Q: What surface of the target does the binder cover?

A: A largely helical face of a stress-response A/B barrel domain-containing protein from Rhizoctonia solani, plus an adjoining loop. The binder is a nanobody, numbered sequentially rather than by an antibody scheme. All structures and binding outcomes here are computed, not measured.

Q: These are the sequences.

Target: MIIHCVLFKINDGDEEYKKKIRAAIEAALRAVPTISKEAEFGPPISLGDSKEYDFALIARFPDRTALDAYAKDPKHEEAKEKVIYPNVKREETIVYDLEYGANSEA

Starting nanobody: EVKLVESGGGLVQPGGSLRLSCAASGSISNLPIMGWYRQTPGKQRDLVADILTSGYTTYGDSVKGRFTISRDNTKNTVYLQMNSLKPEDTAVYYCYGLARSGAEYWGQGTQVTVSS

A model of the two together, with the target as the first chain:
């Protein structure tokens, strides 16, 4: 099992602009055929504690092959080029992938 | 000061087509989000379509597949091509723009009427 964690900083702007960008990121990434159906998106409960990261994706993949397929998906590249990169601070984006529990399947 | 000016509304028969245009004028160049909302009497404005500067589009479920939004960033103009029009599409159509500052801009609205 792999947990794919992505933290975004949306470009400086008002909350109404940021709400629109969050919705666009979520819609674009959910449209990627290889994304986990269990993918979840949301803003932080507390922005101050979040170091001003203001949107996150949490997704689960069964293995590295599934994660790699998502990473290489042309629809994923399109979402990055058309929605994410123009509207987020790309160099501050955090990707934290962790692998856990060979026997987590109960 | 930004002003949004719509054109292209009118009366059309069911199954017909119309093309709406909206030009942004004033001191603000390219708004990151532009689009169209529509309103029938007594109801809230509903999203028809919006489009980012990059060309990424979002559509309301009731118009998906029939309407196409596009924008020309050099003219600061957004277009709505409306095909296969139905009586249910009858509404006032408002051009919409959203700045990064959170400032919202609305056009005056253009009436679209789909009737025999």
């Amino acid at each position: 099992m792999i947990i794919h964690c992505v933290l975004f900083k949306i470009n400086d702007g008002d909350e109404e602009y940021k709400k629109k960008i969050r919705a666009a990121i979520e819609a674009a990434l959910r449209a990627v055929p290889t994304i986990s159906k269990e993918a979840e998106f949301g803003p932080p409960i507390s922005l101050g504690d979040s170091k001003e990261y203001d949107f996150a994706l949490i997704a689960r993949f069964p293995d590295r092959t599934a994660l790699d397929a998502y990473a290489k998906d042309p629809k994923h590249e399109e979402a990055k080029e058309k929605v994410i990169y123009p509207n987020v601070k790309r160099e501050e984006t955090i990707v934290y992938d962790l692998e856990y529990g060979a026997n987590s399947e109960a | 000061e930004v002003k949004l000016v719509e054109s292209g509304g009118g009366l059309v028969q069911p199954g017909g087509s119309l093309r709406l245009s909206c030009a942004a004028s004033g001191s603000i160049s390219n708004l990151p989000i532009m689009g169209w909302y529509r309103q029938t009497p007594g109801k809230q404005r509903d999203l028809v379509a919006d489009i980012l500067t990059s060309g990424y589009t979002t559509y309301g479920d009731s118009v998906k597949g029939r309407f196409t939004i596009s924008r020309d960033n050099t003219k600061n103009t957004v277009y709505l091509q409306m095909n296969s029009l139905k009586p249910e599409d009858t509404a006032v159509y408002y051009c919409y723009g959203l700045a990064r500052s959170g400032a919202e801009y609305w056009g005056q609205g253009t009436q679209v009427t789909v009737s025999s």

The first candidate changes the nanobody by Y56E+S101Q. Upgrade or downgrade?

A: A large predicted downgrade, with no reliable bound structure. Y56 in CDR2 lies against target A28 and V83 and hydrogen-bonds to the A28 backbone, while S101 in CDR3 only grazes target D14. Glutamate probably suits that nonpolar patch poorly, but neither change is isolated.

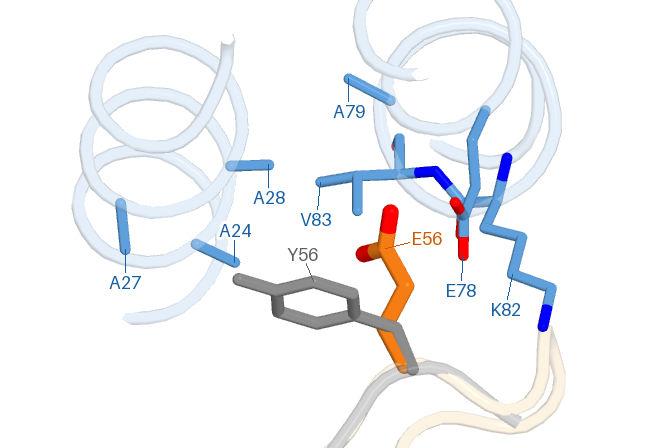
Y56E overlaid on the parent's pose near target A28 and V83, with the old side chain gray, the new orange and target residues blue. Each close-up shows one of several predicted models, with close polar atoms joined by dashes; the text follows the consensus of the predictions, so the two can differ.

Q: What is expected of Y56F?

A: Binding is predicted to improve. Removing the hydroxyl gives up the hydrogen bond, but the ring now touches target A24 and A27 as well as A28 and V83. This patch seems to prefer a wholly nonpolar ring. The candidate becomes the parent sequence.

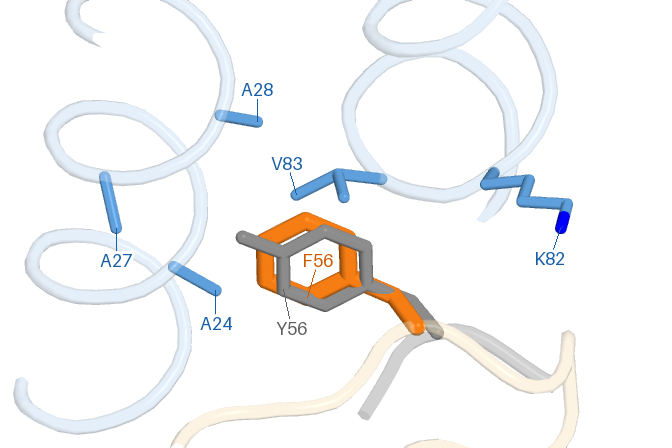
Y56F beside target A24, A27, A28 and V83.

Q: Is F56M predicted to make the binder stick better?

A: No, predicted binding is far worse, and the placement becomes uncertain. Methionine is also hydrophobic, so the three alanines and V83 apparently need the flat, rigid ring.

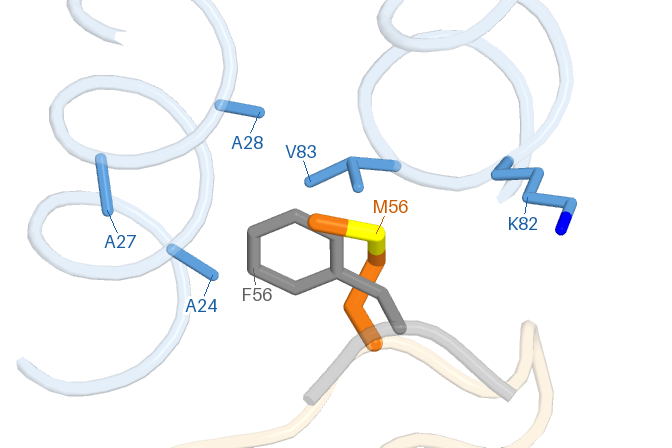
F56M near target A24, A27, A28 and V83.

Q: Is L52Q+G102R harmful or helpful?

A: Very harmful, by prediction, leaving no dependable pose. L52 in CDR2 rests against target V83, and G102 in CDR3 skims target D14. Either a polar group beside valine or bulk replacing glycine could be responsible.

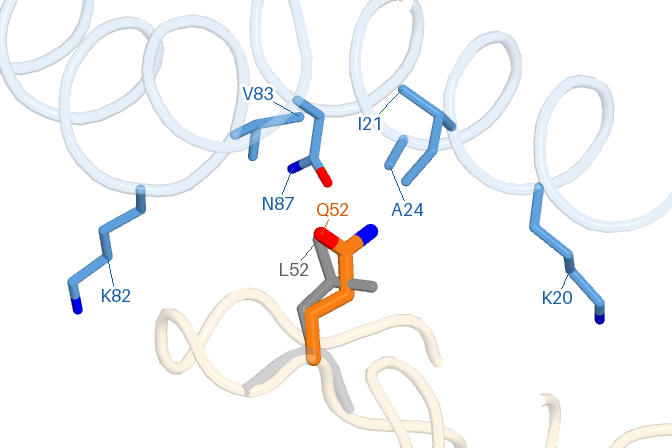
L52Q overlaid on the parent's pose near target A24 and V83.

Q: Is I33T an upgrade or a downgrade?

A: A steep modelled downgrade, with no convincing complex. I33 in CDR1 leans on target K20, which also forms a salt bridge with binder D50 and a hydrogen bond with framework Y37. The smaller, polar threonine probably supports the lysine's hydrocarbon stem less well.

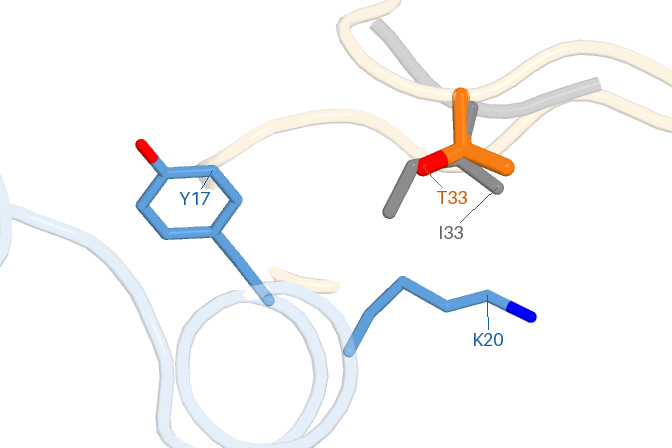
I33T near target Y17 and K20.

Q: What is the expected outcome of L52I+F56P?

A: Predicted binding is much impaired. Position 52 trades target V83 for glancing contacts with I21, A24 and N87. Proline keeps only V83 of the ring's four partners, and binder S54 shifts from target K82 to P86. Losing the ring is a plausible cause, though the changes come together.

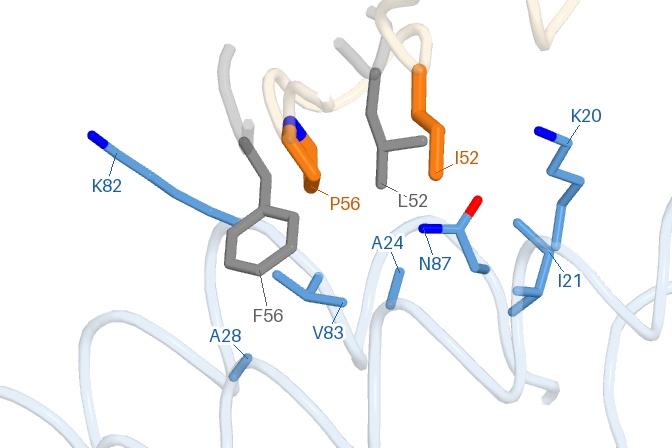
L52I+F56P among target I21, A24, A28, V83 and N87.

Q: Is L52G expected to strengthen binding?

A: No, it is predicted to weaken it greatly, and no trustworthy pose emerges. Glycine removes the side chain that meets target V83, so the leucine itself appears important.

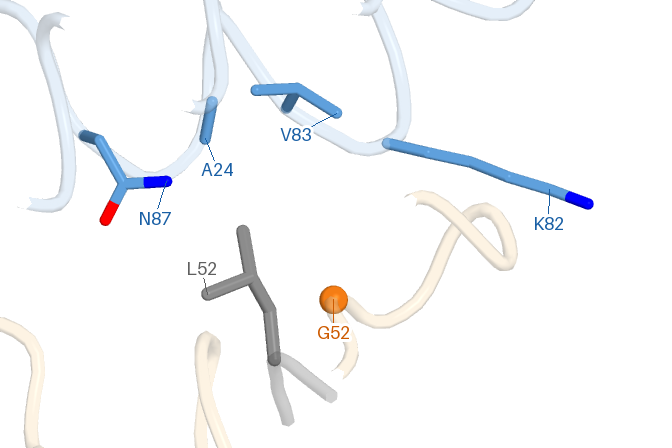
L52G near target A24 and V83.

Q: Does R100L harm or help?

A: It harms badly in the model, leaving the binding mode unresolved. R100 in CDR3 lies against target Y17, hydrogen-bonds to the D12 backbone and pairs backbone to backbone with D14. Leucine may be too short and nonpolar for this acidic loop.

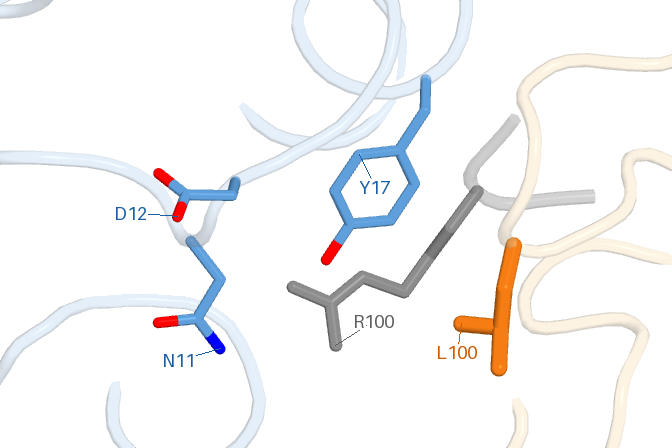
R100L overlaid on the parent's pose near target N11, D12 and Y17.

Q: Upgrade or downgrade for T58V?

A: A large predicted upgrade. T58 in CDR2 has no lasting target contact, whereas valine reaches target A24. Binder L52 also gains A24, and D50 nestles against target K20. Exchanging a hydroxyl for a methyl plausibly extends the hydrophobic cluster. This is now the parent sequence.

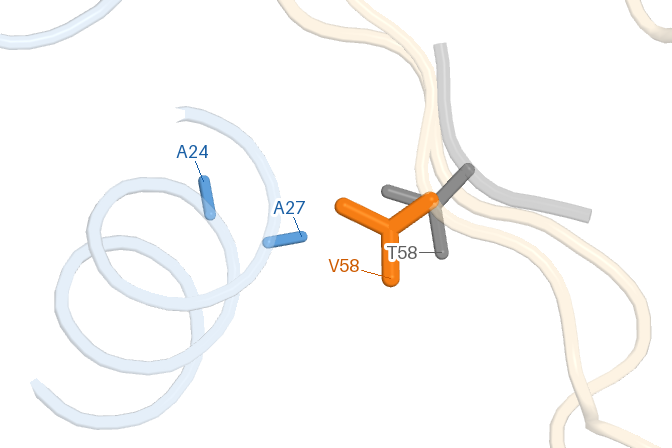
T58V beside target A24 and A27.

Q: What should I expect from L31I?

A: Predicted binding is comparable to the parent's. Neither residue at this CDR1 position consistently touches the target, and the change is not kept.

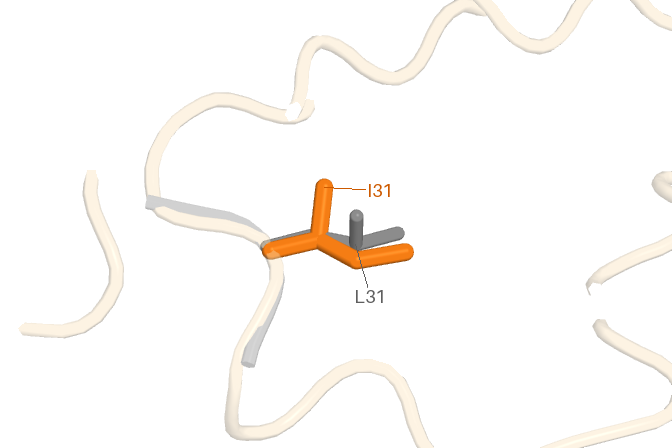
L31I, with no target residue close enough to draw.

Q: Is F56H+G102R expected to give a tighter binder?

A: No, a much weaker one is predicted, without a credible pose. Histidine puts a smaller, polar ring where phenylalanine covers the target's alanines and V83. Arginine again replaces the glycine near D14, so the blame cannot be divided.

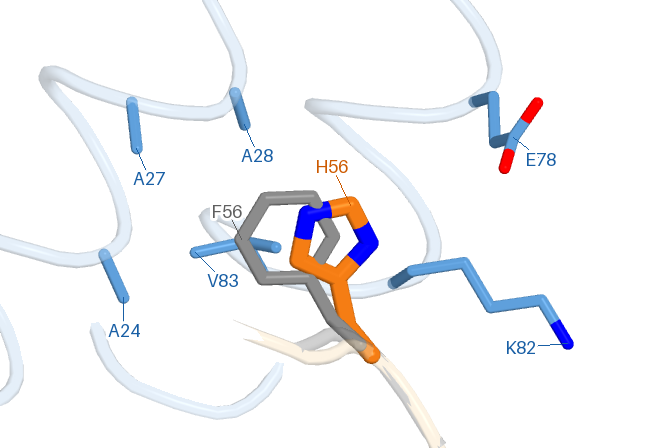
F56H near target A24, A27, A28 and V83.

Q: Is S54R helpful or harmful?

A: Neither, the predictions suggest. S54 in CDR2 touches target K82 and hydrogen-bonds to its backbone. Arginine instead makes a salt bridge and hydrogen bond with E81 and contacts K82 and P86, but binder V58 loses A24. Gains and losses may cancel, and serine stays.

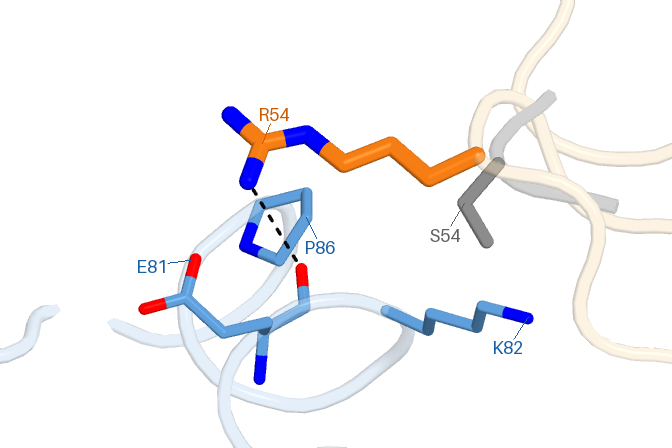
S54R beside target E81, K82 and P86.

Q: Is R100Y a step up or down?

A: A predicted step down. Tyrosine preserves both the backbone bond to target D14 and the contact with Y17, so the contacts do not explain it. Losing positive charge near an acidic loop might.

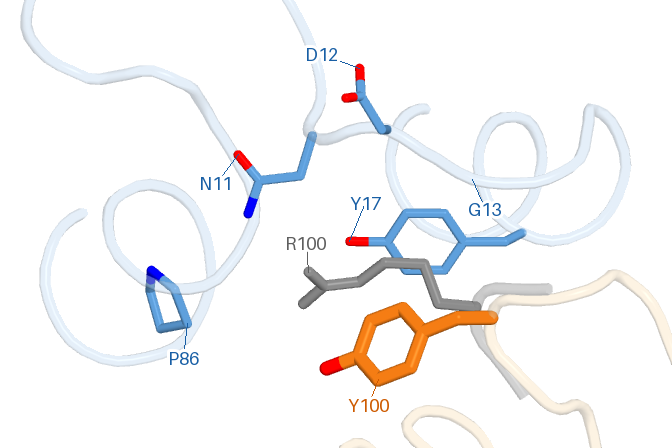
R100Y near target N11, D12 and Y17.

Q: What is the outlook for T57A+A99R?

A: Computed binding is better than the parent's. Position 57 in CDR2 stays off the target, and position 99 in CDR3 only brushes target Y17 before and after. The contacts offer no explanation, and neither change can be credited alone. Both enter the parent sequence.

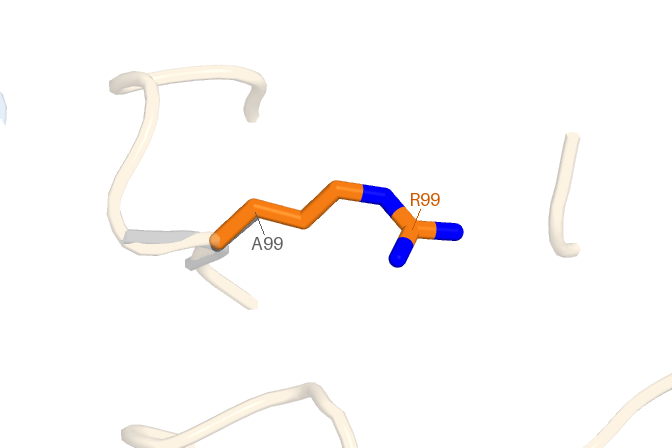
A99R, with no target residue close enough to draw.

Q: Does I33G improve the modelled grip?

A: No, computed binding is far worse. Glycine hardly reaches target K20. Binder Y96 and L98 pick up contact with that lysine, while L52 loses A24. As with threonine, a smaller residue seems unable to do isoleucine's job.

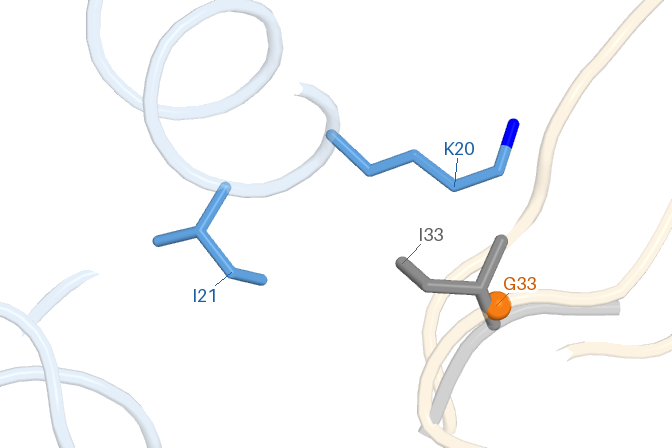
I33G near target K20 and I21.

Q: Harmful or helpful: I33M+L98F?

A: Strongly harmful, as modelled. Methionine still meets target K20, but position 98 in CDR3 leaves target E16 and Y17 for K20. Binder Y96 gains a hydrogen bond to K20, and F56 loses A24. Crowding around the lysine may displace the binder, through either change or both.

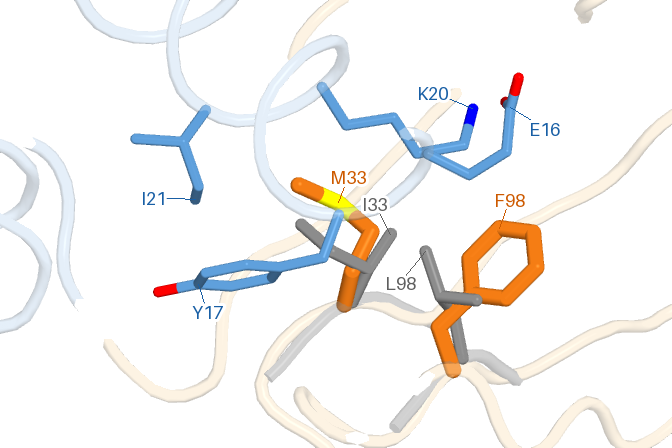
I33M+L98F near target E16, Y17 and K20.

Q: Is R100K an upgrade or a downgrade?

A: Neither, a predicted sideways move. Lysine keeps target Y17 and the D14 backbone bond but loses N11 and the bond to D12. Given the leucine and tyrosine results, a long, positive side chain seems to matter more than those extra contacts. Arginine stays.

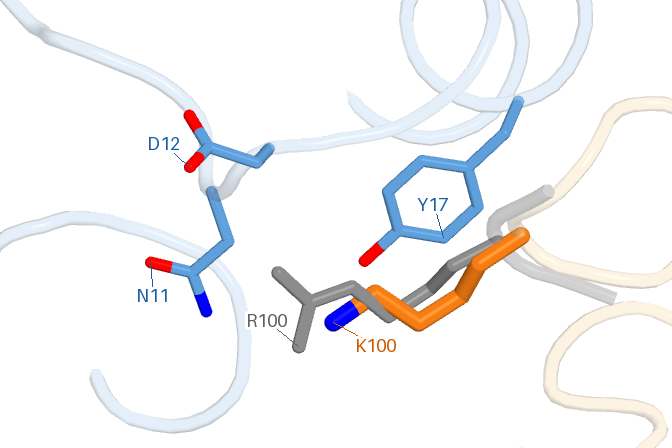
R100K near target N11, D12 and Y17.

Q: What is expected from D50N+G102A?

A: Binding is predicted to weaken. Asparagine in CDR2 still touches target K20 but cannot form the salt bridge, while alanine makes firmer contact with D14. Binder Y96 and L98 gain K20, Y37 loses its hydrogen bond to it, and L52 loses A24. The missing charge is a reasonable suspect, though it is not tested alone.

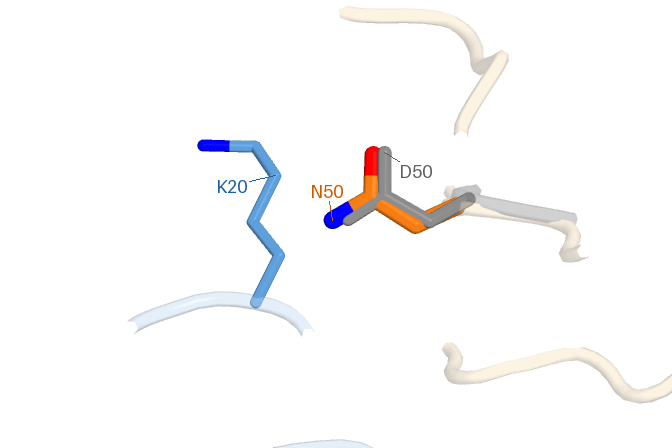
D50N beside target K20.

Q: Which design comes out best overall?

A: The one carrying Y56F+T57A+T58V+A99R, with a confidently modelled interface and far better predicted binding than the start.

Final nanobody: EVKLVESGGGLVQPGGSLRLSCAASGSISNLPIMGWYRQTPGKQRDLVADILTSGFAVYGDSVKGRFTISRDNTKNTVYLQMNSLKPEDTAVYYCYGLRRSGAEYWGQGTQVTVSS

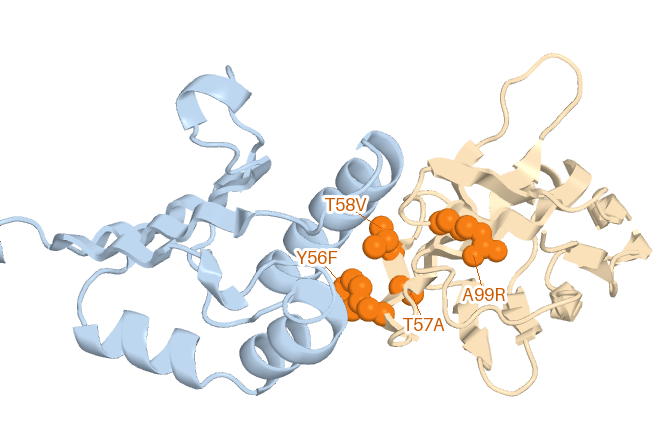
The final complex, target pale blue and binder pale orange, with side chains that differ from the start as orange spheres.

Q: What does this target want from a binder?

A: The predictions favor hydrophobic cover for target A24, A27, A28 and V83, supplied by binder L52, F56 and V58. Around target K20 they favor a bulky nonpolar I33, an acidic D50 and a hydrogen bond from Y37. Binder P32 and L98 rest against target Y17, and position 100 does best with arginine or lysine beside the D12 to D14 loop. Position 54 accepts serine or arginine, and the T57A+A99R pair is favored for unclear reasons.

They argue against shrinking I33 or L52, giving up the ring at 56, or putting leucine or tyrosine at 100. Replacing D50, L98 or G102 also looks risky, though that evidence comes only from paired changes.